Side chains at the interface of a superoxide dismutase minibinder

The target is superoxide dismutase [Fe] from Tetrahymena pyriformis.

Target sequence: LNYEYSDLEPVLSAHLLSFHHGKHHQAYVNNLNATYEQIAAATKENDAHKIATLQSALRFNLGGHVNHWIYWDNLAPVKSGGGVLPDEHSPLTKAIKEKWGSYENFITLFNTRTAAIQGSGWGWLGYDTVSKSLRLFELGNQDMPEWSSIVPLLTIDVWEHAYYLDYQNLRPKYLTEVWKIVNWREVEKRYLQAIE

Starting binder sequence: GRSVSVDDDGNIVFSVDEDSDDEVKVFDFFDDDPKGDRMAGYFLSSGEVVVIVIIRFKNWFVVFIFHKGKTTMYDFPSEEEMLKFVNDFLDSL

Predicted complex (target, then binder):
């Protein structure tokens, strides 16, 4: 991480991050390492069936790792610019205002759709390279955006482990508060790279 | 030696030199419009194994390198930077 666990307080507590990053994200990394070792061993034995059966574990743990990595990069301490919107001249600002009218409208729509995810999942902002436009979408579980046409820009985790220690059953309140620590500088950087 | 390249059609290609004692195995289980190979295992003559995964989001590349029991993740804003890093790593083995 580029910040200390306590640096996202009061929006996300150090206690929450110690479990979310320290345990949950680490478990995806540990399982990914174990899966790679099993694939390597099956490959040395030319066991194509075993390699095929490991695909599900690989996709799940890879997705968990990528999604959490993007999520942590999409957050920043308030003291480091978290929550600060891009200025009026930013191409990202122009794109959001053109599509949704304002950042407030965008956040409201994002939160409404993400809060409505049944079960575990992630809300996403992406850039669609075919339509050359911003897009909101939701993915369940640890699915990650695998479409070649979509560049992910921002994700918000709504697995219960993302908010339960601080917000309990109040997913909508977590989603309201999290924008105070969104790293818009990183989102803008990803957008500018995507439109090049 | 061992290398990663991008062919004339934009596909990622994992390879070893024809006369190398090392082997490469490409794993094809990422479906839906991939730009070439995404994952390969390099089996070195030393008995070491390196697994490389490349995930492409247009010009943004996310790379996983599994080596000596540990996965490390990197990202790059361009194909050129990604290829230089990965090939420097493979040369160092």
């Amino acid at each position: 991480l580029n910040y200390e666990y306590s640096d996202l307080e009061p929006v996300l507590s150090a206690h929450l991050l110690s479990f979310h990053h320290g345990k949950h994200h680490q478990a995806y990394v540990n399982n990914l390492n174990a899966t790679y070792e099993q694939i390597a061993a099956a490959t040395k034995e030319n066991d194509a069936h075993k390699i095929a059966t490991l695909q599900s574990a690989l996709r799940f743990n890879l997705g968990g790792h990528v999604n959490h990595w993007i999520y942590w990069d999409n957050l920043a301490p308030v003291k480091s610019g978290g929550g600060v919107l891009p200025d009026e001249h930013s191409p990202l600002t122009k794109a959001i205002k053109e599509k949704w009218g304002s950042y407030e409208n965008f956040i409201t729509l994002f939160n409404t759709r993400t809060a409505a995810i049944q079960g575990s999942g992630w809300g996403w902002l992406g850039y669609d390279t075919v339509s050359k436009s911003l897009r909101l979408f939701e993915l369940g579980n640890q699915d990650m955006p695998e479409w070649s046409s979509i560049v992910p820009l921002l994700t918000i985790d709504v697995w219960e482990h993302a908010y339960y220690l601080d917000y309990q059953n109040l997913r909508p309140k977590y989603l309201t508060e999290v924008w105070k620590i969104v790293n818009w500088r990183e989102v803008e950087k990803r957008y500018l790279q995507a439109i090049e | 030696g061992r290398s990663v390249s991008v062919d004339d059609d934009g596909n990622i290609v994992f390879s070893v030199d024809e006369d190398s004692d090392d082997e490469v195995k490409v794993f094809d289980f990422f479906d839906d419009d991939p730009k070439g190979d995404r994952m390969a295992g390099y089996f070195l003559s030393s008995g070491e194994v390196v697994v490389i995964v490349i995930i492409r989001f247009k010009n943004w590349f996310v790379v996983f390198i599994f080596h000596k029991g540990k996965t490390t993740m990197y990202d790059f804003p361009s194909e050129e930077e990604m290829l230089k890093f990965v090939n420097d790593f493979l040369d160092s083995l």

All structures and outcomes here are computed predictions, untested by experiment.

Problem: What does asparagine in place of Asp31 do in a loop of the starting binder, the first parent sequence?

Solution: The modelled interaction stays about the same, and the edit is not kept. Aspartate only grazes the target's Arg59 and asparagine finds no steady partner, so the negative charge seems to contribute little.

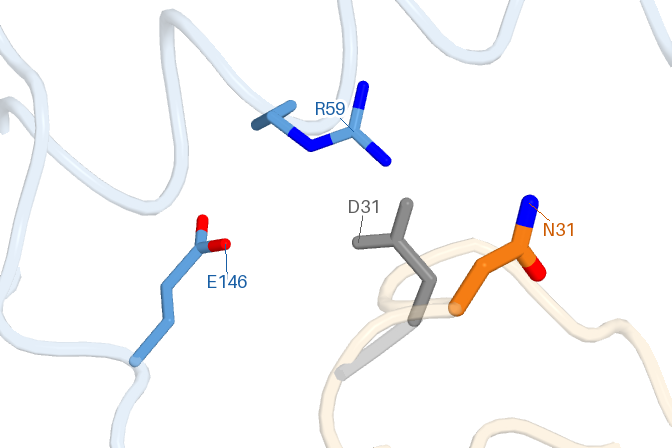
Asparagine (orange) in place of Asp31 (gray), with the target's Arg59 and Glu146 in blue. In every panel, a dashed line is a polar contact in that particular model; a bond that most other predictions lack is treated as absent in the text.

Problem: What about valine in place of Phe27, proline in place of Phe29 and leucine in place of Val86?

Solution: The modelled interaction probably gets weaker, so the parent sequence stays. In the binder's loop, Val27 keeps the target's Ile51 but loses Ile39 and Thr43, while Pro29 hydrogen bonds through its backbone to the target's Gln55 instead of Arg59. Helix position 86 has no steady target contact either way.

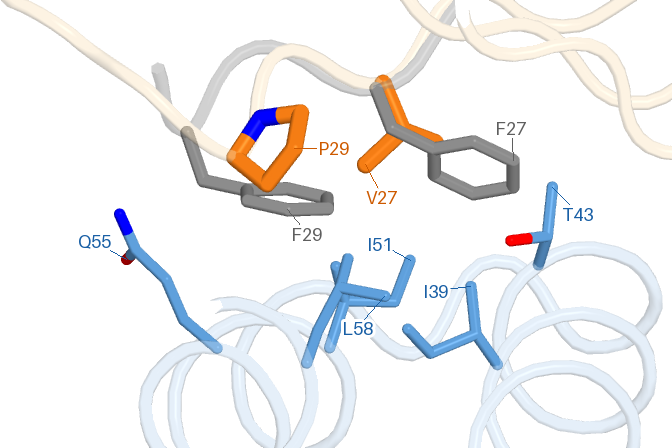
Proline in place of Phe29 and valine in place of Phe27, with the target's Ile39, Ile51 and Gln55.

Problem: How does the binder fare with aspartate in place of Phe30, alanine in place of Trp60 and tyrosine in place of Val62?

Solution: This set is predicted to destabilize the complex severely and is dropped. Loop residue Phe30 originally rests on the target's Leu62, and strand residues Trp60 and Val62 both meet the target's Trp69. Lost hydrophobic contact is a plausible cause, but the variant cannot be placed reliably, so its contacts are unknown.

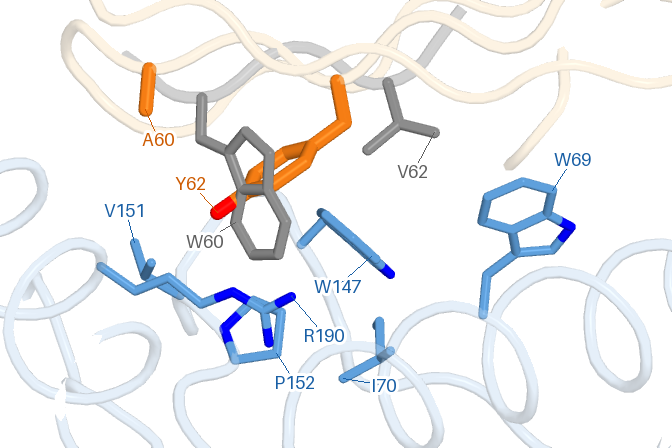
Alanine in place of Trp60 and tyrosine in place of Val62, with the target's Trp69, Ile70 and Pro152.

Problem: What follows from valine in place of Phe27, lysine in place of Asn59 and aspartate in place of Phe64?

Solution: The modelled interaction gets much stronger, and this becomes the parent sequence. Strand position 64 leaves the target's Leu62, His65 and Val66 to lie against its Tyr36 and hydrogen bond with it. Loop residues Val27 and Lys59 only brush the target. The new bond is an appealing explanation, though this round cannot separate the edits.

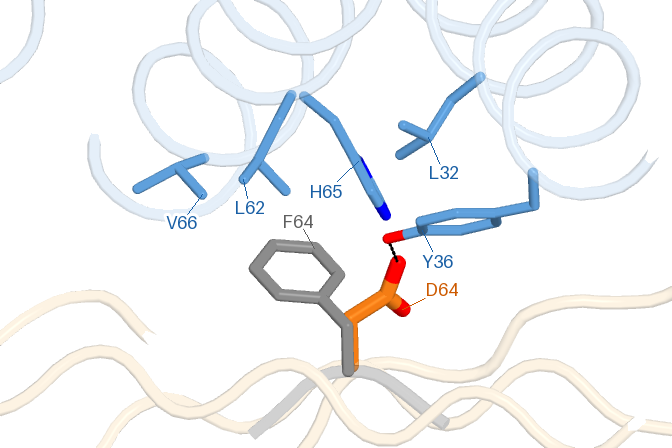
Aspartate in place of Phe64, with the target's Tyr36, Leu62, His65 and Val66.

Problem: What happens with asparagine in place of Asp31 and lysine in place of Asp37?

Solution: The pair is predicted to boost binding slightly, and both carry forward. Asn31 skims the target's Arg59, while strand position 37 loses a faint contact with the target's Ser148. Neither change clearly explains the gain.

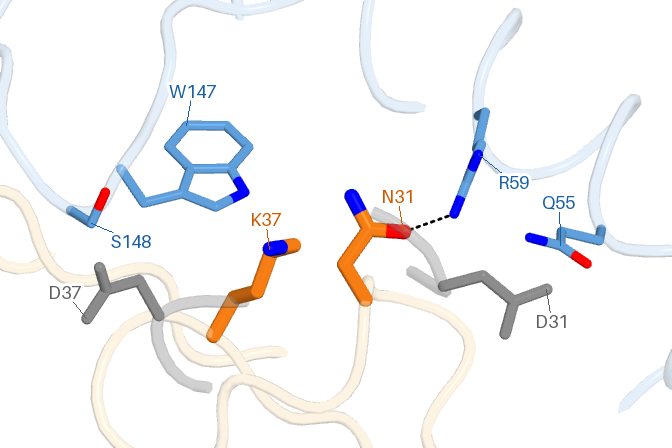
Lysine in place of Asp37 and asparagine in place of Asp31, with the target's Arg59 and Ser148.

Problem: What comes of phenylalanine in place of Lys25 and arginine in place of Trp60?

Solution: These strand edits are predicted to diminish binding and are set aside. Phe25 lacks lysine's hydrogen bonds to the target's Asn46 and the backbone of its Thr43 and Lys44. Arg60 loses the target's Ile70 and brings positive charge near its Arg190, which may repel it.

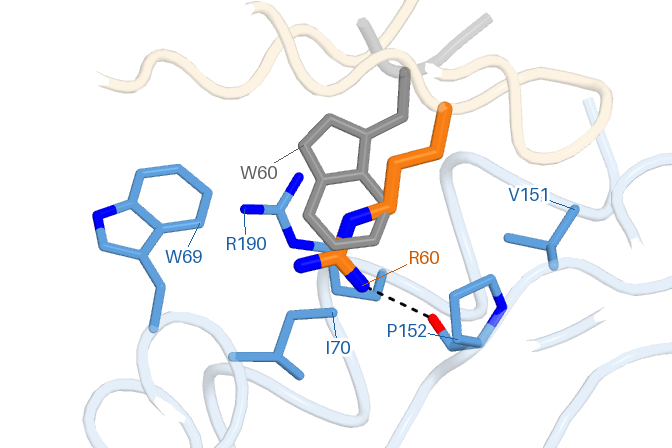
Arginine in place of Trp60, with the target's Ile70, Pro152 and Arg190.

Problem: How does histidine in place of Phe29 affect the complex?

Solution: The modelled interaction gets weaker, so Phe29 stays. Its ring spans the target's Ile39, Ile51, Leu54, Gln55 and Leu58. The more polar histidine keeps only the last two of those, while hydrogen bonding to the target's Gln55 and Arg59. These contacts alone do not settle the cause.

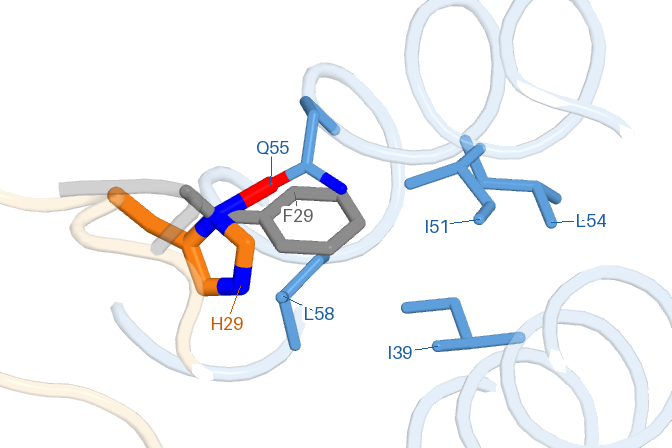
Histidine in place of Phe29, with the target's Ile39, Ile51, Leu54, Gln55 and Leu58.

Problem: What does tyrosine in place of Lys25 do?

Solution: It is predicted to destabilize the complex and is not kept. Tyrosine still leans on the target's Thr43, but the hydrogen bonds to the target's backbone and Asn46 disappear. Lysine's flexible chain and amino group likely reach these acceptors better than a rigid ring can.

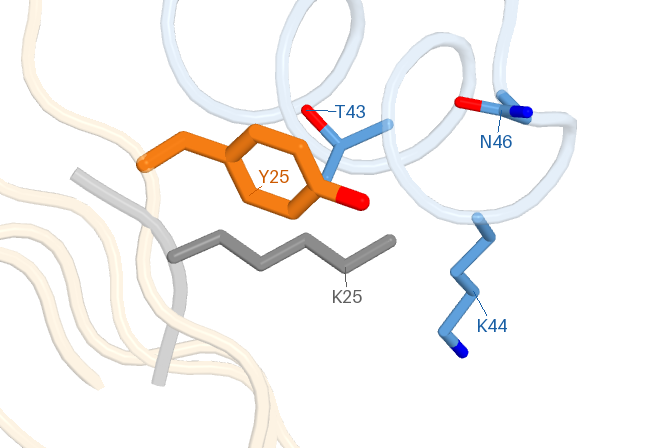
Tyrosine in place of Lys25, with the target's Thr43, Lys44 and Asn46.

Problem: What about valine in place of Met39, aspartate in place of Phe43 and lysine in place of Trp60?

Solution: The modelled interaction gets far weaker, and these strand edits are dropped. The shorter Val39 loses the target's Tyr36 and Ile39. Asp43 exchanges an aromatic contact for a salt bridge to the target's Lys44, and Lys60 puts like charge beside the target's Arg190. Lost nonpolar surface and repulsion may both contribute.

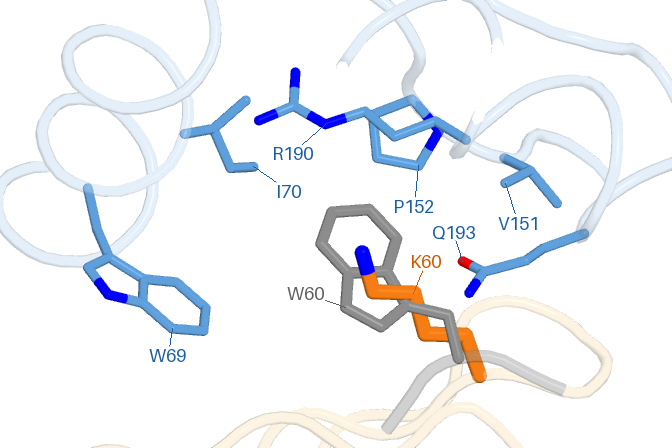
Lysine in place of Trp60, with the target's Ile70, Pro152 and Arg190.

Problem: What results from asparagine in place of Val27, tryptophan in place of Lys58 and aspartate in place of Trp60?

Solution: Together they are predicted to diminish binding sharply, so the parent sequence stands. Asn27 slips off the target's Ile39 and Thr43. Loop residue Trp58 meets the target's Thr129 and Val151 but forfeits hydrogen bonds to the backbone of its Ala194 and Glu196. Asp60 loses tryptophan's contacts and forms no salt bridge with the target's Arg190, despite its opposite charge.

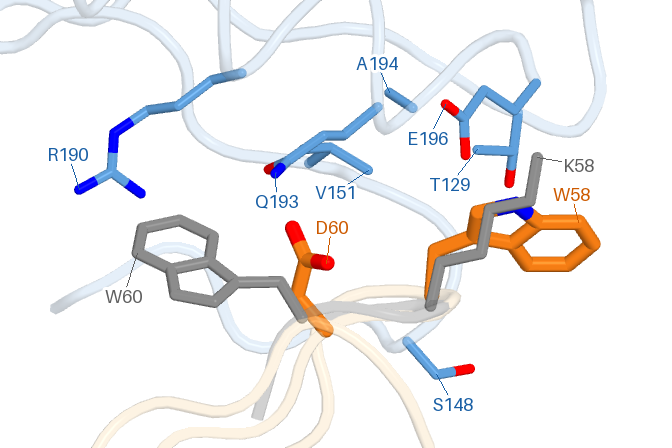
Tryptophan in place of Lys58 and aspartate in place of Trp60, with the target's Val151, Arg190 and Ala194.

Problem: How does the binder fare with asparagine in place of Phe29?

Solution: Predicted binding hardly changes, and Phe29 remains. Of the ring's target partners, asparagine retains only Gln55. It sheds more hydrophobic contact than histidine does, so that loss alone cannot explain the histidine result.

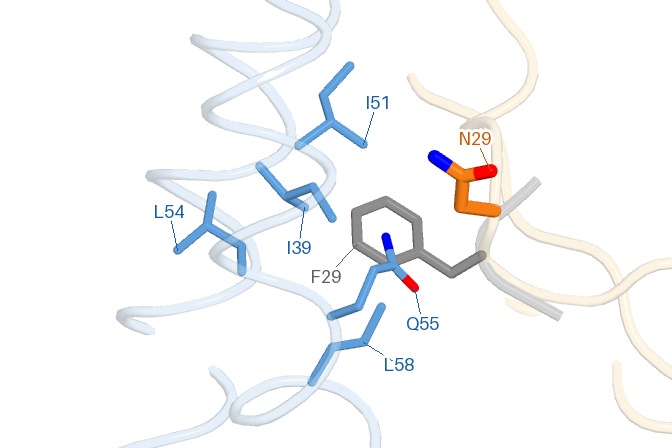
Asparagine in place of Phe29, with the target's Ile39, Ile51, Gln55 and Leu58.

Problem: What happens with leucine in place of Phe29, glutamate in place of Asn31 and lysine in place of Thr71?

Solution: The modelled interaction gets much weaker, and none is kept. In the parent sequence, strand residue Thr71 sits against the target's Asn33 and Tyr36, where a long, charged lysine might fit poorly. The variant's position on the target is too uncertain to test that idea.

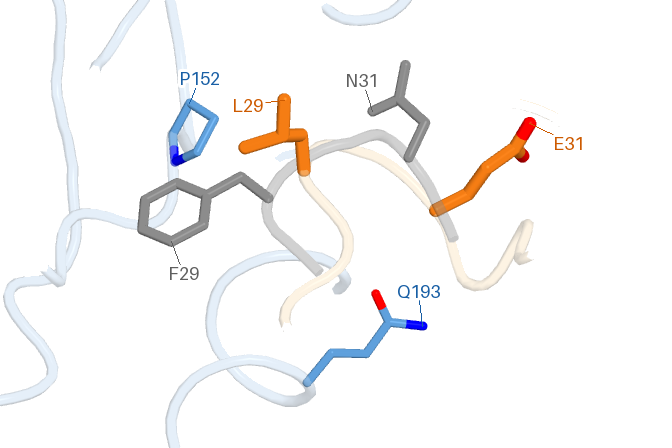
Leucine in place of Phe29 and glutamate in place of Asn31, with the old binder overlaid on the new pose and the target's Pro152 and Gln193 drawn.

Problem: What follows from glycine in place of Lys58, tyrosine in place of Trp60 and tryptophan in place of Phe66?

Solution: The combination is predicted to destabilize the complex and is left behind. Gly58 gives up the target's Ala194 and Glu196 for a backbone bond to its Ser148. Tyr60 hydrogen bonds to the target's Arg190 but loses its Ile70 and Pro152. Strand position 66 keeps the same partners, which hints that the cost lies with the other edits.

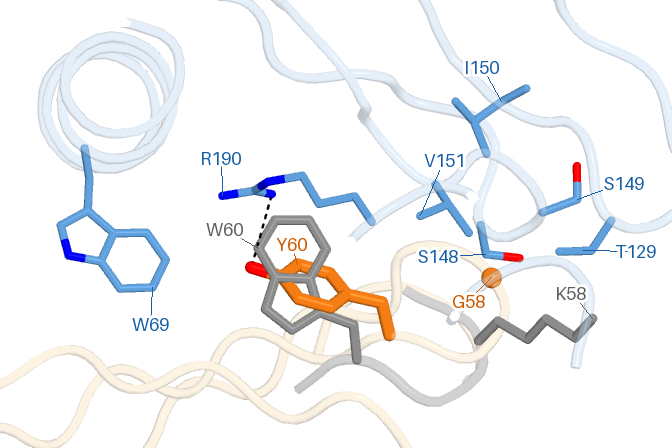
Glycine in place of Lys58 and tyrosine in place of Trp60, with the target's Ser148, Val151 and Arg190.

Problem: What comes of isoleucine in place of Lys25, valine in place of Phe43 and glutamate in place of Asp75?

Solution: These strand edits are predicted to diminish binding greatly and are discarded. Ile25 cannot make lysine's hydrogen bonds, and Val43 scarcely reaches the target. The longer Glu75 loses the salt bridge to the target's Arg190 and approaches its acidic Asp73 and Glu186. Any of these could contribute.

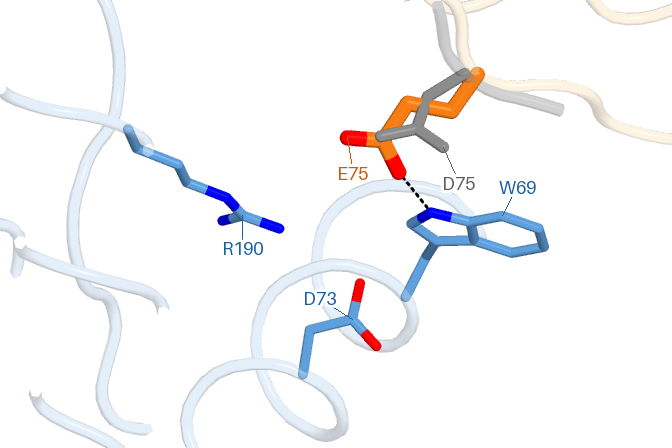
Glutamate in place of Asp75, with the target's Trp69, Asp73 and Arg190.

Problem: What does valine in place of Gly41 do?

Solution: It is predicted to stabilize the complex and joins the parent sequence. Glycine makes no steady target contact, whereas valine reaches the target's Ala40. It probably fills a small gap, and its branched side chain also suits a strand better than glycine does.

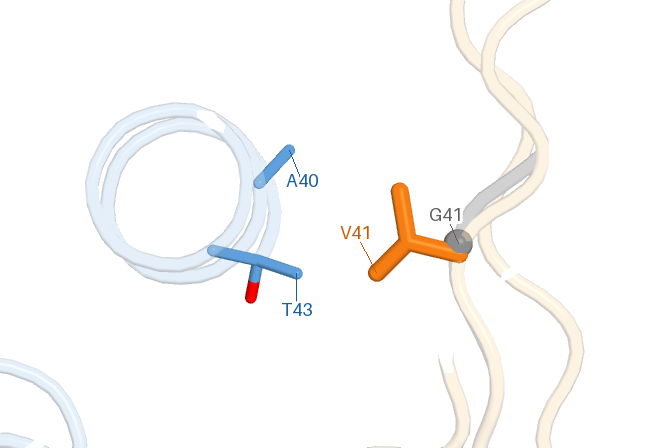
Valine in place of Gly41, with the target's Ala40 and Thr43.

Problem: What about tryptophan in place of Phe30 and tyrosine in place of Phe43?

Solution: The modelled interaction holds roughly steady, so the parent sequence is unchanged. Trp30 keeps the target's Leu58, Arg59, Met144 and Glu146, adding a hydrogen bond to the last. Tyr43 bonds to the target's backbone at Ala40 and Lys44. The extra bonds may merely replace bonds to water.

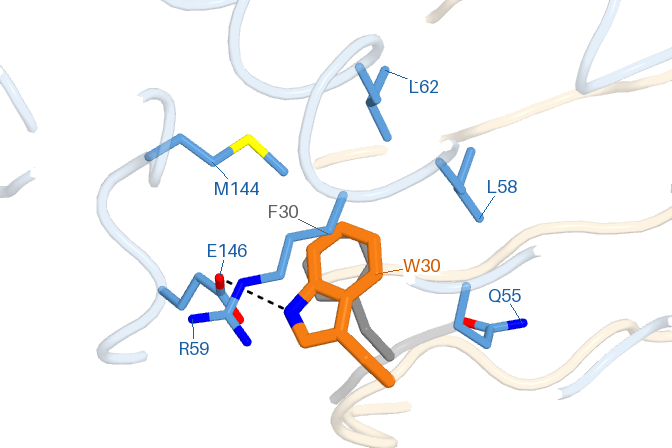
Tryptophan in place of Phe30, with the target's Leu58, Arg59, Met144 and Glu146.

Problem: How does leucine in place of Asp64 affect the complex?

Solution: The modelled interaction gets weaker, and Asp64 stays. Leucine touches the target's Leu62, as phenylalanine does in the starting binder, but cannot hydrogen bond to the target's Tyr36. This lone edit supports the idea that a polar partner for that tyrosine matters more here than hydrophobic bulk.

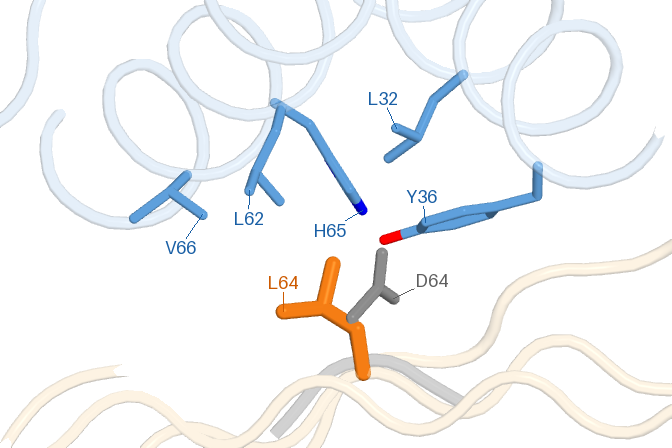
Leucine in place of Asp64, with the target's Tyr36, Leu62 and His65.

Problem: What results from threonine in place of Val27 and leucine in place of Thr71?

Solution: The pair is predicted to destabilize the complex greatly and is not kept. Thr27 only grazes the target's Thr43, while Leu71 adds contacts with the target's Val29 and Leu32. Elsewhere, the binder's Phe30 loses the target's Gln55, Arg59 and Met144. A shifted loop may outweigh the added contact, though neither edit can be singled out.

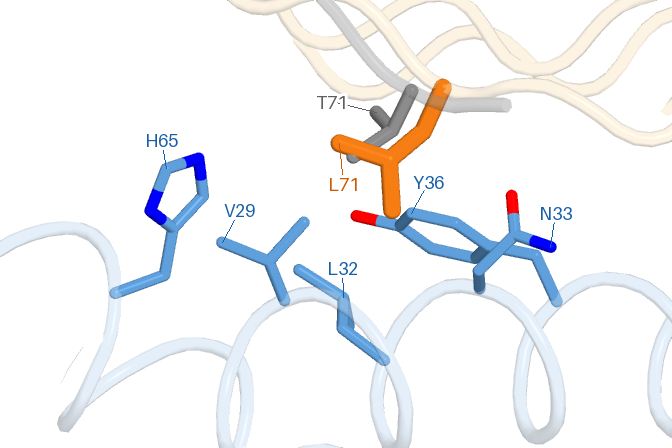
Leucine in place of Thr71, with the target's Val29, Leu32, Asn33 and Tyr36.

The best design overall is the parent sequence from the Val41 round, predicted to bind far better than the start. It carries Val27, Asn31, Lys37, Val41, Lys59 and Asp64.

Final binder sequence: GRSVSVDDDGNIVFSVDEDSDDEVKVVDFFNDDPKGKRMAVYFLSSGEVVVIVIIRFKKWFVVDIFHKGKTTMYDFPSEEEMLKFVNDFLDSL

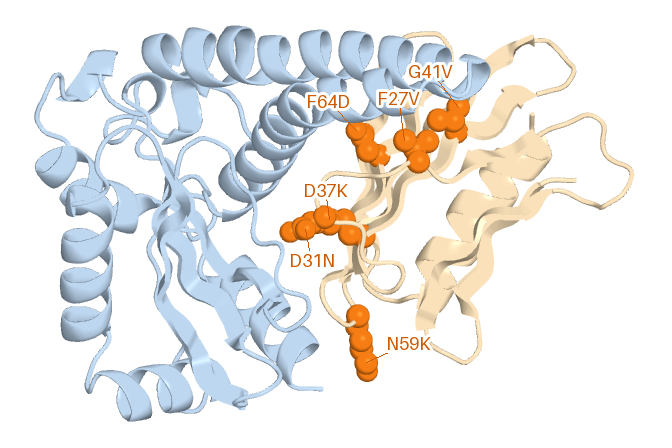
The whole final complex, with the target pale blue, the binder pale orange and side chains that differ from the start as orange spheres.

The predictions favor a largely hydrophobic sheet with a few well-placed polar groups. The binder's Met39, Val51, Val53, Phe66 and Thr71 surround the target's Tyr36, while binder position 64 does best with aspartate as a hydrogen bond acceptor. Along that same target helix, the binder is best served by valine at 41, an aromatic ring at 43 and lysine at 25. Its loop holds an aromatic ring at 30 against the target's Leu58 and Met144, while position 29 follows no simple rule.

Around the target's Trp69, Pro152 and Arg190, the favored binder offers nonpolar Phe57, Trp60, Val62 and Met73, with Asp75 forming a salt bridge and Lys58 bonding to the end of the target chain. Every variant lacking Trp60 fares worse, although each carries other edits too. The predictions argue against rings at binder position 25 and hydrophobic bulk at 64, and more tentatively against positive charge beside the target's Arg190, smaller side chains at binder positions 39, 43 and 60, and longer ones at 71 and 75.